The target is the archaeal signal recognition particle 19 kDa protein, and the starting binder is a nanobody of 120 residues. Every structure and outcome here comes from computational prediction, and none has been measured.

Target sequence: MKQPGKRVIWPANLDSTKSREEGRKLAKGLAVQAPRLEEINEAATRLSLEAEVAAGKSRPRSWWEKGGYVILPKNDARTTMLRSLASEIKKIRAAKSSQEKTRK

Starting nanobody: EVQLVESGGGLVQAGGSLRLSCAASGFIFKIGLGTWYRQAPGKEREWVAAIVGEIYTDYADSVKGRFTISRDNSKNTVYLQMNSLKPEDTAVYYCNVYARDYGGRHGNYWGQGTQVTVSS

In silico complex, binder last:
Amino acid sequence: MKQPGKRVIWPANLDSTKSREEGRKLAKGLAVQAPRLEEINEAATRLSLEAEVAAGKSRPRSWWEKGGYVILPKNDARTTMLRSLASEIKKIRAAKSSQEKTRK
Amino acid sequence: EVQLVESGGGLVQAGGSLRLSCAASGFIFKIGLGTWYRQAPGKEREWVAAIVGEIYTDYADSVKGRFTISRDNSKNTVYLQMNSLKPEDTAVYYCNVYARDYGGRHGNYWGQGTQVTVSS
Repeated sequence: MKQPGKRVIWPANLDSTKSREEGRKLAKGLAVQAPRLEEINEAATRLSLEAEVAAGKSRPRSWWEKGGYVILPKNDARTTMLRSLASEIKKIRAAKSSQEKTRK
Repeated sequence: EVQLVESGGGLVQAGGSLRLSCAASGFIFKIGLGTWYRQAPGKEREWVAAIVGEIYTDYADSVKGRFTISRDNSKNTVYLQMNSLKPEDTAVYYCNVYARDYGGRHGNYWGQGTQVTVSS
């Protein structure tokens, strides 16, 4: 999957539950567990990296399984971008957890 | 038309410091990604540093600990603080930004470059 001036980011790229052969592009400790496409999009928005979300139903006849990817600007800072996305997702999750009563 | 203006280059003795600025004007509303590159005569352009959003930074190994990338939200400006400069840092430094314009579109923009010369 290739577009000029843009880079495809798959959820597996920052997923701590995936091996590097399965697509992880970050060290496991920097990655996030099973990131959802909506979380990646929200993280990108928080970073002012307005992402294009590709259709979540890219696999025909698998409507209950939402595949997809996010398209971001191509540059040489891919690892930094992936790290920033993963870190923002962790912040998003921590905020949701604390609204219920968690204190650290 | 979007214009990036790099400034802050010049001649400095080894061990000295310079602060480069990359100010975006025109249609730019908000910078999402700022990057510095450099190119020495006869060499390929190399990546130096990047900042994603406001706090996520990274650096080429050759400049880690000496250079700091930052940004100023109110001025749509990306900075490169260069300390402990060495003659091998001599190059034309280029700024690249990925930014949202006032029309809601994102684009990549380059400056024209600023010369940094480090004498021994």

Residues are numbered sequentially along each chain, not by an antibody scheme. The nanobody's CDR2 lies against a target helix: its Val52 touches the target's Leu47, Thr80 and Ser84, its Tyr56 hydrogen-bonds to Ser87, Glu88 and Lys91, and its Thr57 and Asp58 bond to Arg83 and Thr80. The framework residues Tyr37 and Trp47 meet the target's Asp76. From CDR1, Lys30 reaches the target's Ser48 and Leu33 its Asn75. From CDR3, Tyr98 rests on the target's Leu49 and Pro73, while His106 bonds to its Glu50.

Each step mutates the running best, which is initially this design.

We begin with V52T, and the model suggests that it leaves affinity lower than before. Threonine keeps valine's shape but trades a methyl for a hydroxyl, which may be unwelcome beside the target's Leu47 in this design. The variant cannot be placed reliably, so that is only an inference.

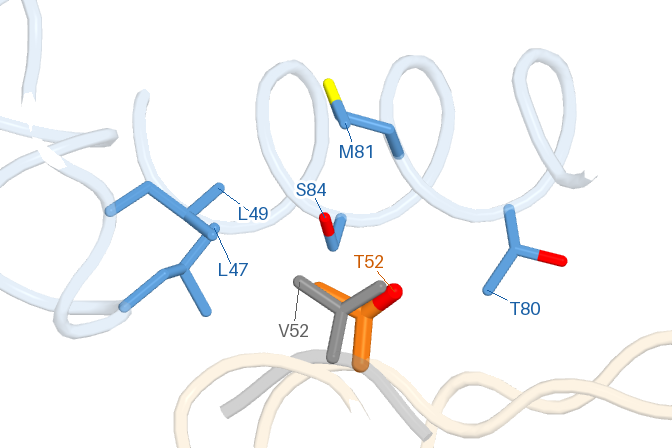
V52T near the target's Leu47, Thr80 and Ser84, with the old side chain gray, the new one orange and target residues blue. In every panel, a dashed line is a polar contact in that particular model; the text goes by what most predictions agree on, which may be fewer bonds.

Next come L33T and Y56W, and the predicted verdict is strongly detrimental. Threonine shortens the side chain that met the target's Asn75, while tryptophan adds bulk and removes Tyr56's hydroxyl beside the polar helix face. With no trustworthy pose, neither mutation can be singled out.

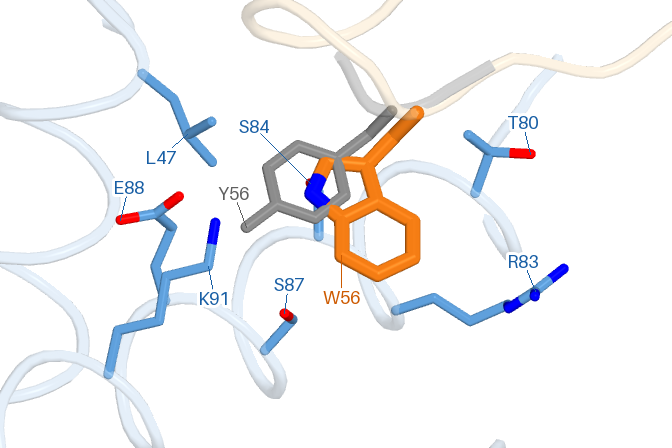
Y56W beside the target's Ser84, Ser87, Glu88 and Lys91.

In the H106N variant, the modelled bond with the target is about as strong as in the running best. Histidine hydrogen-bonded to the target's Glu50, whereas asparagine only grazes it. That bond seems to contribute little, and the starting design stays.

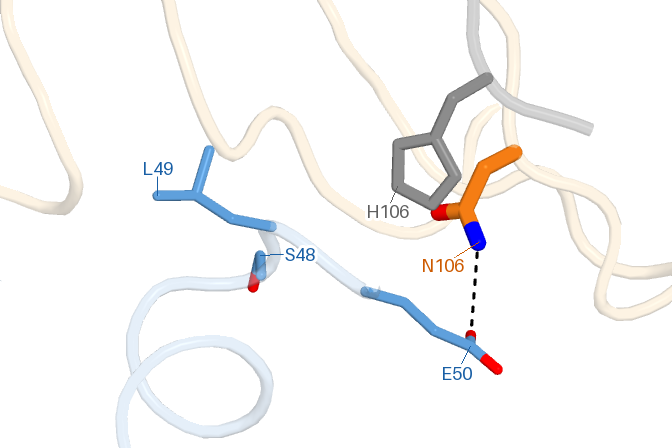
H106N next to the target's Ser48, Leu49 and Glu50.

Versus the running best, L33I with H106Y is predicted to bind better. Ile33 shifts from the target's Asn75 to Leu49, and Tyr106 lies against both Leu49 and Glu50, although the binder's Val52 loses touch with Leu47. More nonpolar cover for Leu49 is a plausible reason, but the credit cannot be divided. Both mutations carry forward.

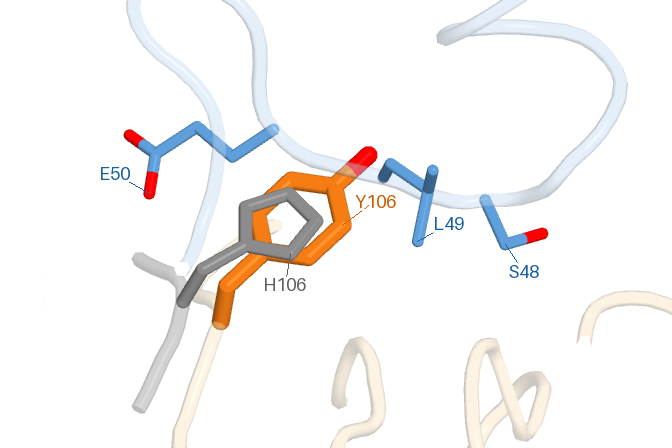
H106Y alongside the target's Leu49 and Glu50.

The model suggests that adding I33F and D58E leaves affinity higher than before. Where isoleucine met only the target's Leu49, the phenyl ring also spans Pro73, Lys74 and Asn75. Asp58 bonded only to Thr80, but the longer glutamate reaches the backbone of Arg78, Thr79 and Thr80, plus the Thr79 side chain. This is where the target's helix begins, and free backbone NH groups at such a spot suit a carboxylate. The binder's Trp47 also gains contact with Ala77. Either mutation could be responsible, and both join the running best.

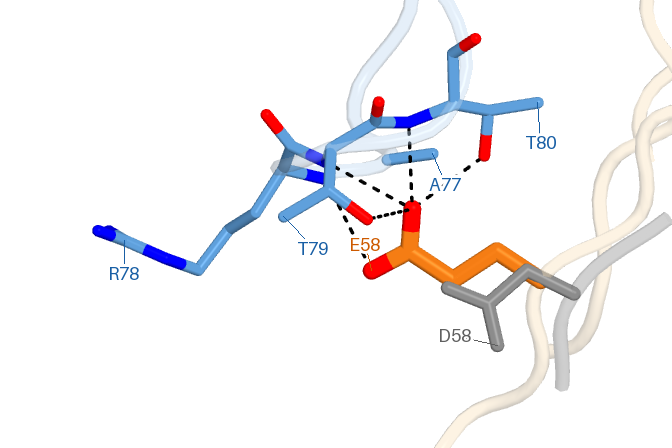
D58E at the target's Ala77, Arg78, Thr79 and Thr80.

For G53H with Y106M, the computed verdict is heavily detrimental. Gly53 sat just within reach of the target's Leu47, and Tyr106 now covers Ser48 through Glu50 in the running best. The variant has no dependable pose. Histidine may crowd a spot that fits glycine, though the loss of the tyrosine ring could also matter.

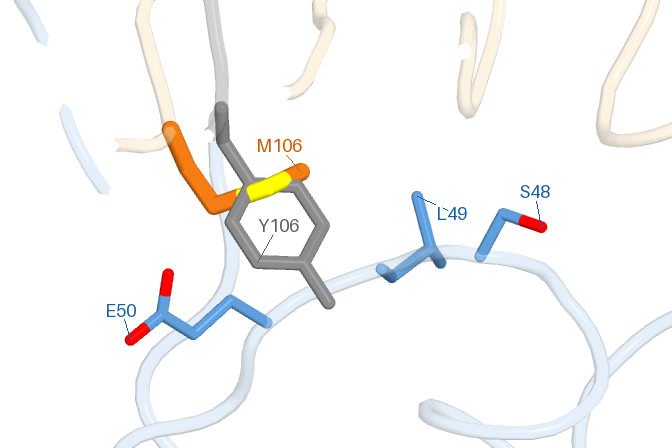
Y106M near the target's Ser48, Leu49 and Glu50.

In the variant with G53V and E58W, the predicted bond is far weaker than in the running best. Again the model cannot settle on a placement. Tryptophan cannot accept the hydrogen bonds Glu58 took from the start of the helix, and branched valine may restrict the CDR2 backbone. Either could be enough.

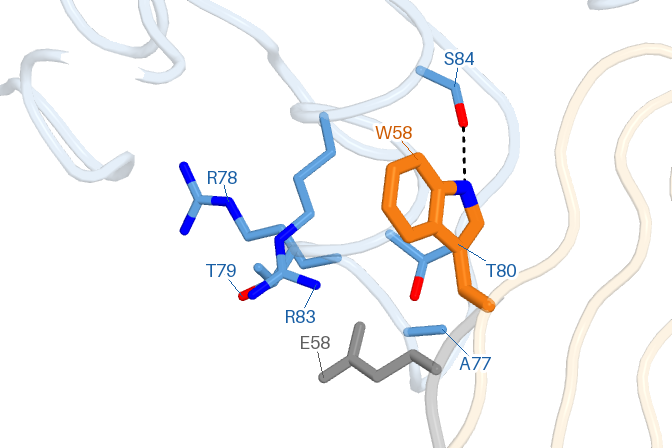
E58W by the target's Ala77, Arg78, Thr79 and Thr80.

Versus the running best, K30E with Y98I is expected to bind much worse. Glu30 keeps lysine's contact with the target's Ser48 and adds a hydrogen bond. Tyr98, however, had covered Leu49 and Pro73 and bonded to the backbone of Glu50, and isoleucine retains only Pro73. The binder's Phe33 also slips off Pro73. New contacts from its Val52 and Tyr106 to Leu49 apparently do not compensate.

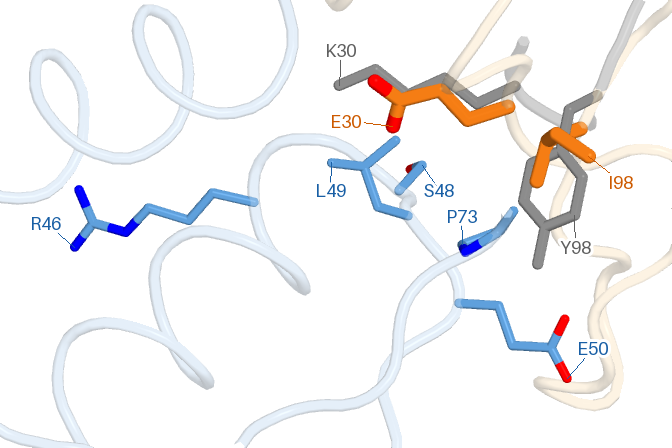
Y98I and K30E with the target's Ser48, Leu49, Glu50 and Pro73.

The model suggests that the reversion Y106H leaves affinity about where it was. Histidine gives up the target's Leu49, stays against Glu50 and bonds to the backbone of Ser48, while the binder's Phe33 picks up Met81. Tyr106 stays, but its neutral reversal hints that position 33 drove their earlier joint gain.

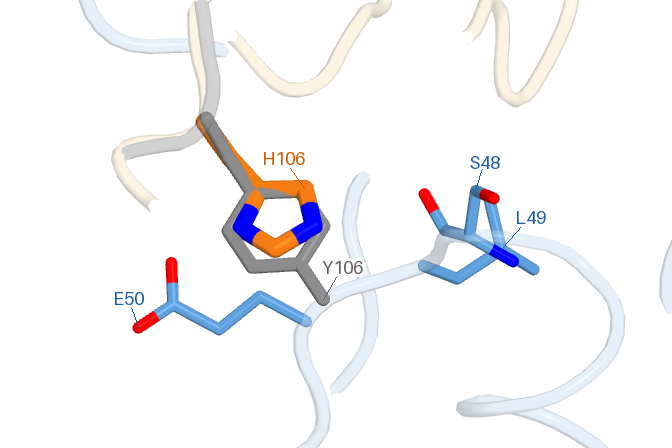
Y106H beside the target's Ser48, Leu49 and Glu50.

The pair F33L and I55D draws a sharply detrimental prediction. Leucine keeps only the target's Asn75 from the patch that phenylalanine covered, and the binder's Glu58 loses its bonds to Arg78 and Thr79. Position 55 has no lasting target contact in either form. The lost ring is the more visible explanation, although a new charge in CDR2 could act indirectly.

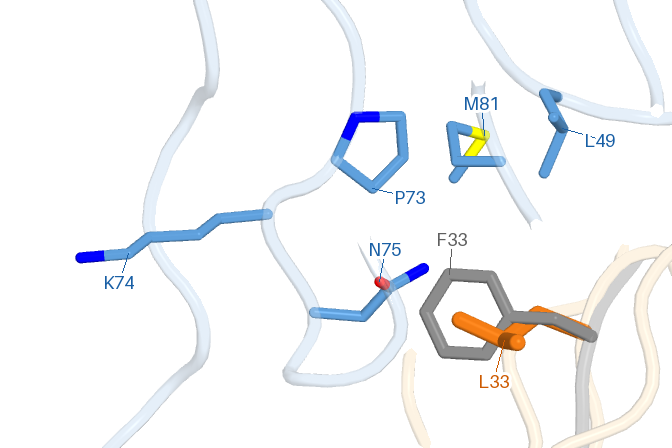
F33L facing the target's Leu49, Pro73, Lys74 and Asn75.

With I31L and G32D, the modelled bond is much weaker than in the running best. Both original CDR1 residues only brush the target's loop around Leu47 and Ser48, and the variant yields no reliable pose. A carboxylate in place of glycine might crowd those leucine-flanked surroundings, but the contacts do not establish a cause.

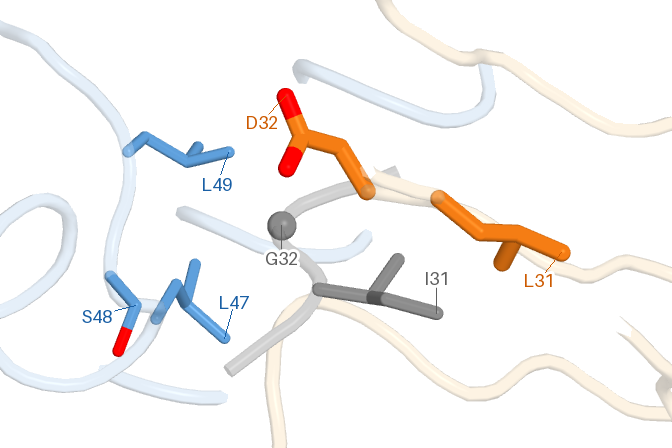
G32D and I31L near the target's Leu47, Ser48 and Leu49.

Versus the running best, K30R with Y98T is predicted to bind far worse. Arginine meets the target's Ser48 just as lysine did, while threonine loses Leu49 and Glu50 and scarcely reaches Pro73. The binder's Glu58 drops its bond to the Thr79 side chain, and its Trp110 gains one to the backbone of Lys2. Suspicion falls on position 98.

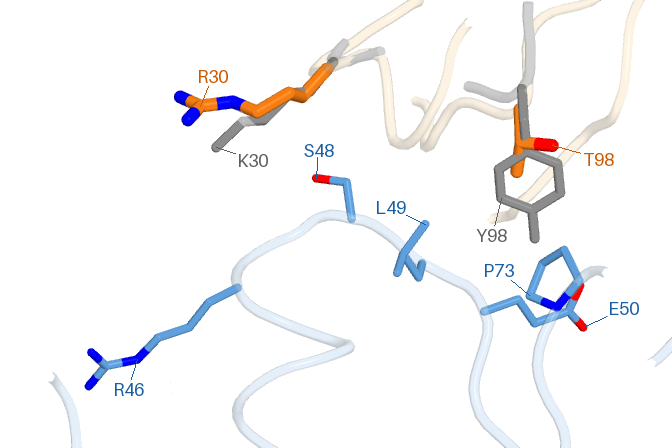
Y98T and K30R with the target's Ser48, Leu49, Glu50 and Pro73.

The model suggests that Y98L alone leaves affinity far lower than before, with no convincing pose. This isolates position 98, and being hydrophobic is evidently not enough there. Tyrosine probably fits because it offers both a flat ring for the target's Leu49 and Pro73 and a hydroxyl for the Glu50 backbone.

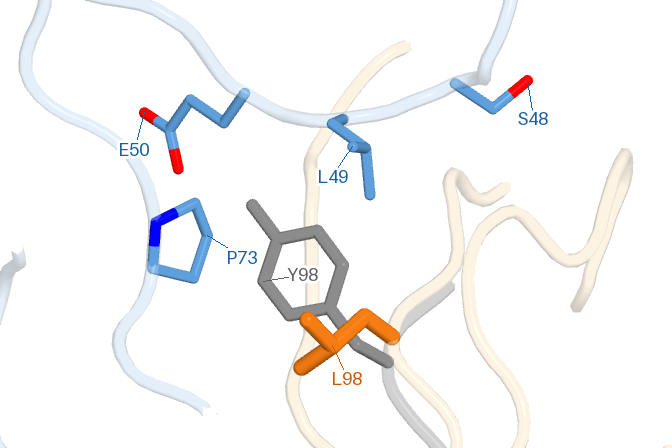
Y98L near the target's Leu49, Glu50 and Pro73.

For K30D with V52Y, the computed verdict is inconsequential. Asp30 adds a hydrogen bond to the target's Ser48. Tyr52 leaves Ser84, keeps Thr80, reaches Leu49 and Met81, and bonds to Asn75, as the binder's Thr35 now does too. There seems to be room for a ring, but the extra contacts bring no net gain and neither mutation is kept.

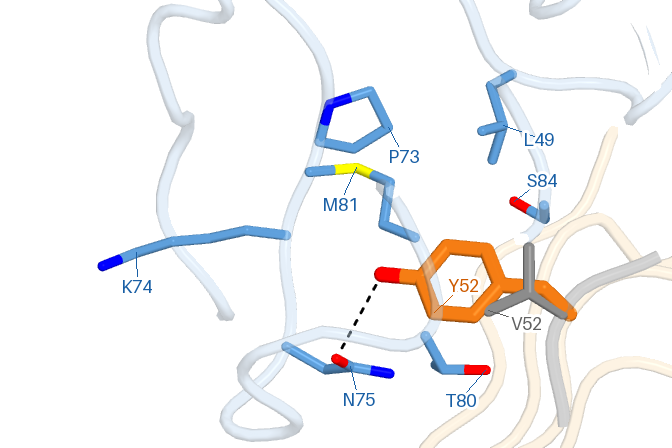
V52Y among the target's Leu49, Asn75, Thr80 and Met81.

In the Y98D variant, the predicted bond is far weaker than in the running best. Aspartate makes only glancing contact with the target's Pro73, the binder's Phe33 loses that proline, and its Tyr106 loses Ser48. A short, charged side chain suits this nonpolar patch poorly, and Tyr98 may also help position its neighbors.

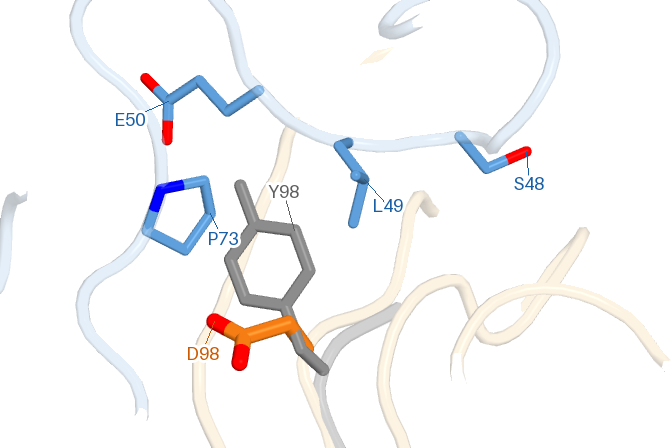
Y98D beside the target's Leu49, Glu50 and Pro73.

Versus the running best, Y106S is expected to bind about equally well. Serine gives up the target's Ser48 and Leu49 but hydrogen-bonds to Glu50, and the binder's Phe33 again reaches Met81. A large side chain appears optional here, and Tyr106 remains.

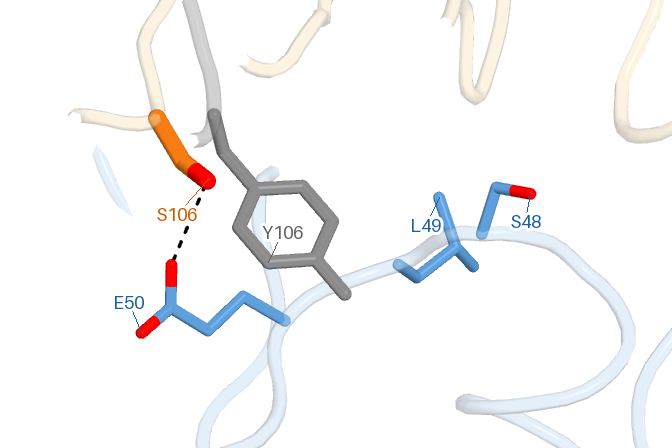
Y106S next to the target's Ser48, Leu49 and Glu50.

The model suggests that T35A with V52I leaves affinity roughly unchanged. Alanine drops threonine's faint contact with the target's Asn75, and Ile52 trades Ser84 for Leu47 and Met81 while keeping Thr80. The binder's Phe33 loses Leu49, as its Tyr98 and Tyr109 reach the target's N-terminus. Gains and losses may simply cancel, and the running best stands.

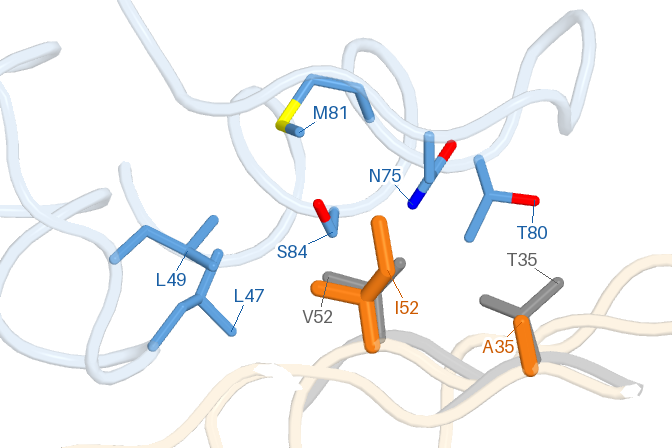
V52I and T35A with the target's Leu47, Asn75, Thr80 and Met81.

For N108S in CDR3, the predicted verdict is beneficial. Asparagine hardly met the target's Pro4, whereas Ser108 sits against it and forms a backbone-to-backbone hydrogen bond with Lys2. The binder's Tyr98 also gains Pro4, and its Phe33 gains Met81. The smaller side chain probably lets the two main chains draw together. This mutation carries forward.

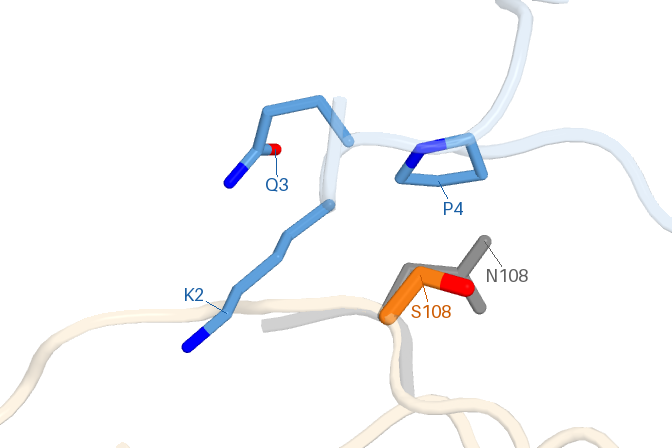
N108S beside the target's Lys2, Gln3 and Pro4.

With V52T on this new background, the modelled bond is about as strong as in the running best. Thr52 hydrogen-bonds to the target's Asn75 and Thr80 and swaps Ser84 for Met81. The binder's Lys30 gains a bond to the Arg46 backbone, while its Tyr56 shifts toward Thr80 and Arg83, losing Leu47 and its bonds to Glu88 and Lys91. The mutation that was costly at the start is now neutral, perhaps because the rest of the interface holds better. Val52 stays.

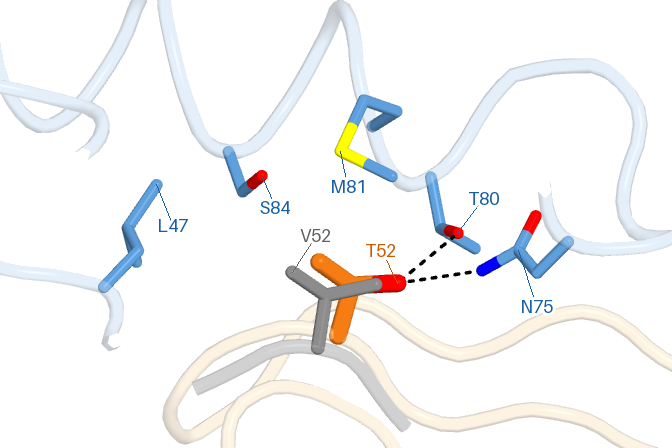
V52T among the target's Asn75, Thr80, Met81 and Ser84.

The best design overall is the N108S variant, which differs from the start by L33F, D58E, H106Y and N108S. It is predicted to bind far better than the starting nanobody, with moderate confidence in the modelled interface.

Final nanobody: EVQLVESGGGLVQAGGSLRLSCAASGFIFKIGFGTWYRQAPGKEREWVAAIVGEIYTEYADSVKGRFTISRDNSKNTVYLQMNSLKPEDTAVYYCNVYARDYGGRYGSYWGQGTQVTVSS

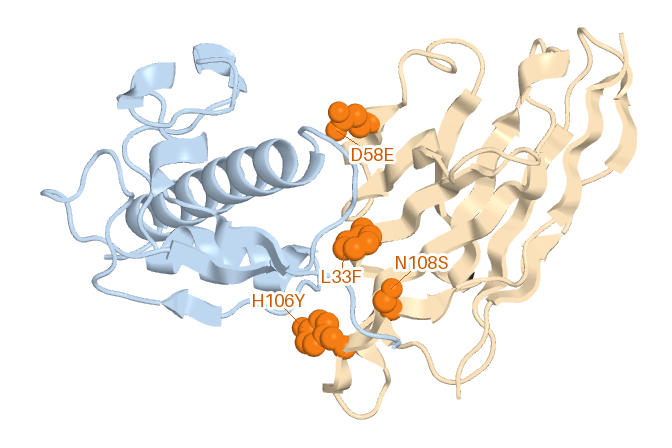
The final complex, with the target pale blue, the binder pale orange and the side chains that differ from the start as orange spheres.

For this target, the predictions favor aromatic cover over its Leu49 and Pro73. The clearest requirement is tyrosine at binder position 98, with phenylalanine at 33 beside it extending to the target's Asn75 and Met81. They also favor glutamate at 58 for the backbone at the start of the target's helix, though it was never tested alone, and a small serine at 108 against the target's N-terminal stretch. The binder's Tyr56 and Thr57 along the helix, and Tyr37 and Trp47 at the target's Asp76, persist from the start.

Binder position 106 accepts varied side chains, and 30 and 52 look fairly flexible in the improved designs. The predictions argue against smaller, nonaromatic residues at 98. Less certainly, since these changes came in pairs, they also argue against shrinking Phe33, putting tryptophan at 56 or 58, and replacing the glycines at 32 and 53.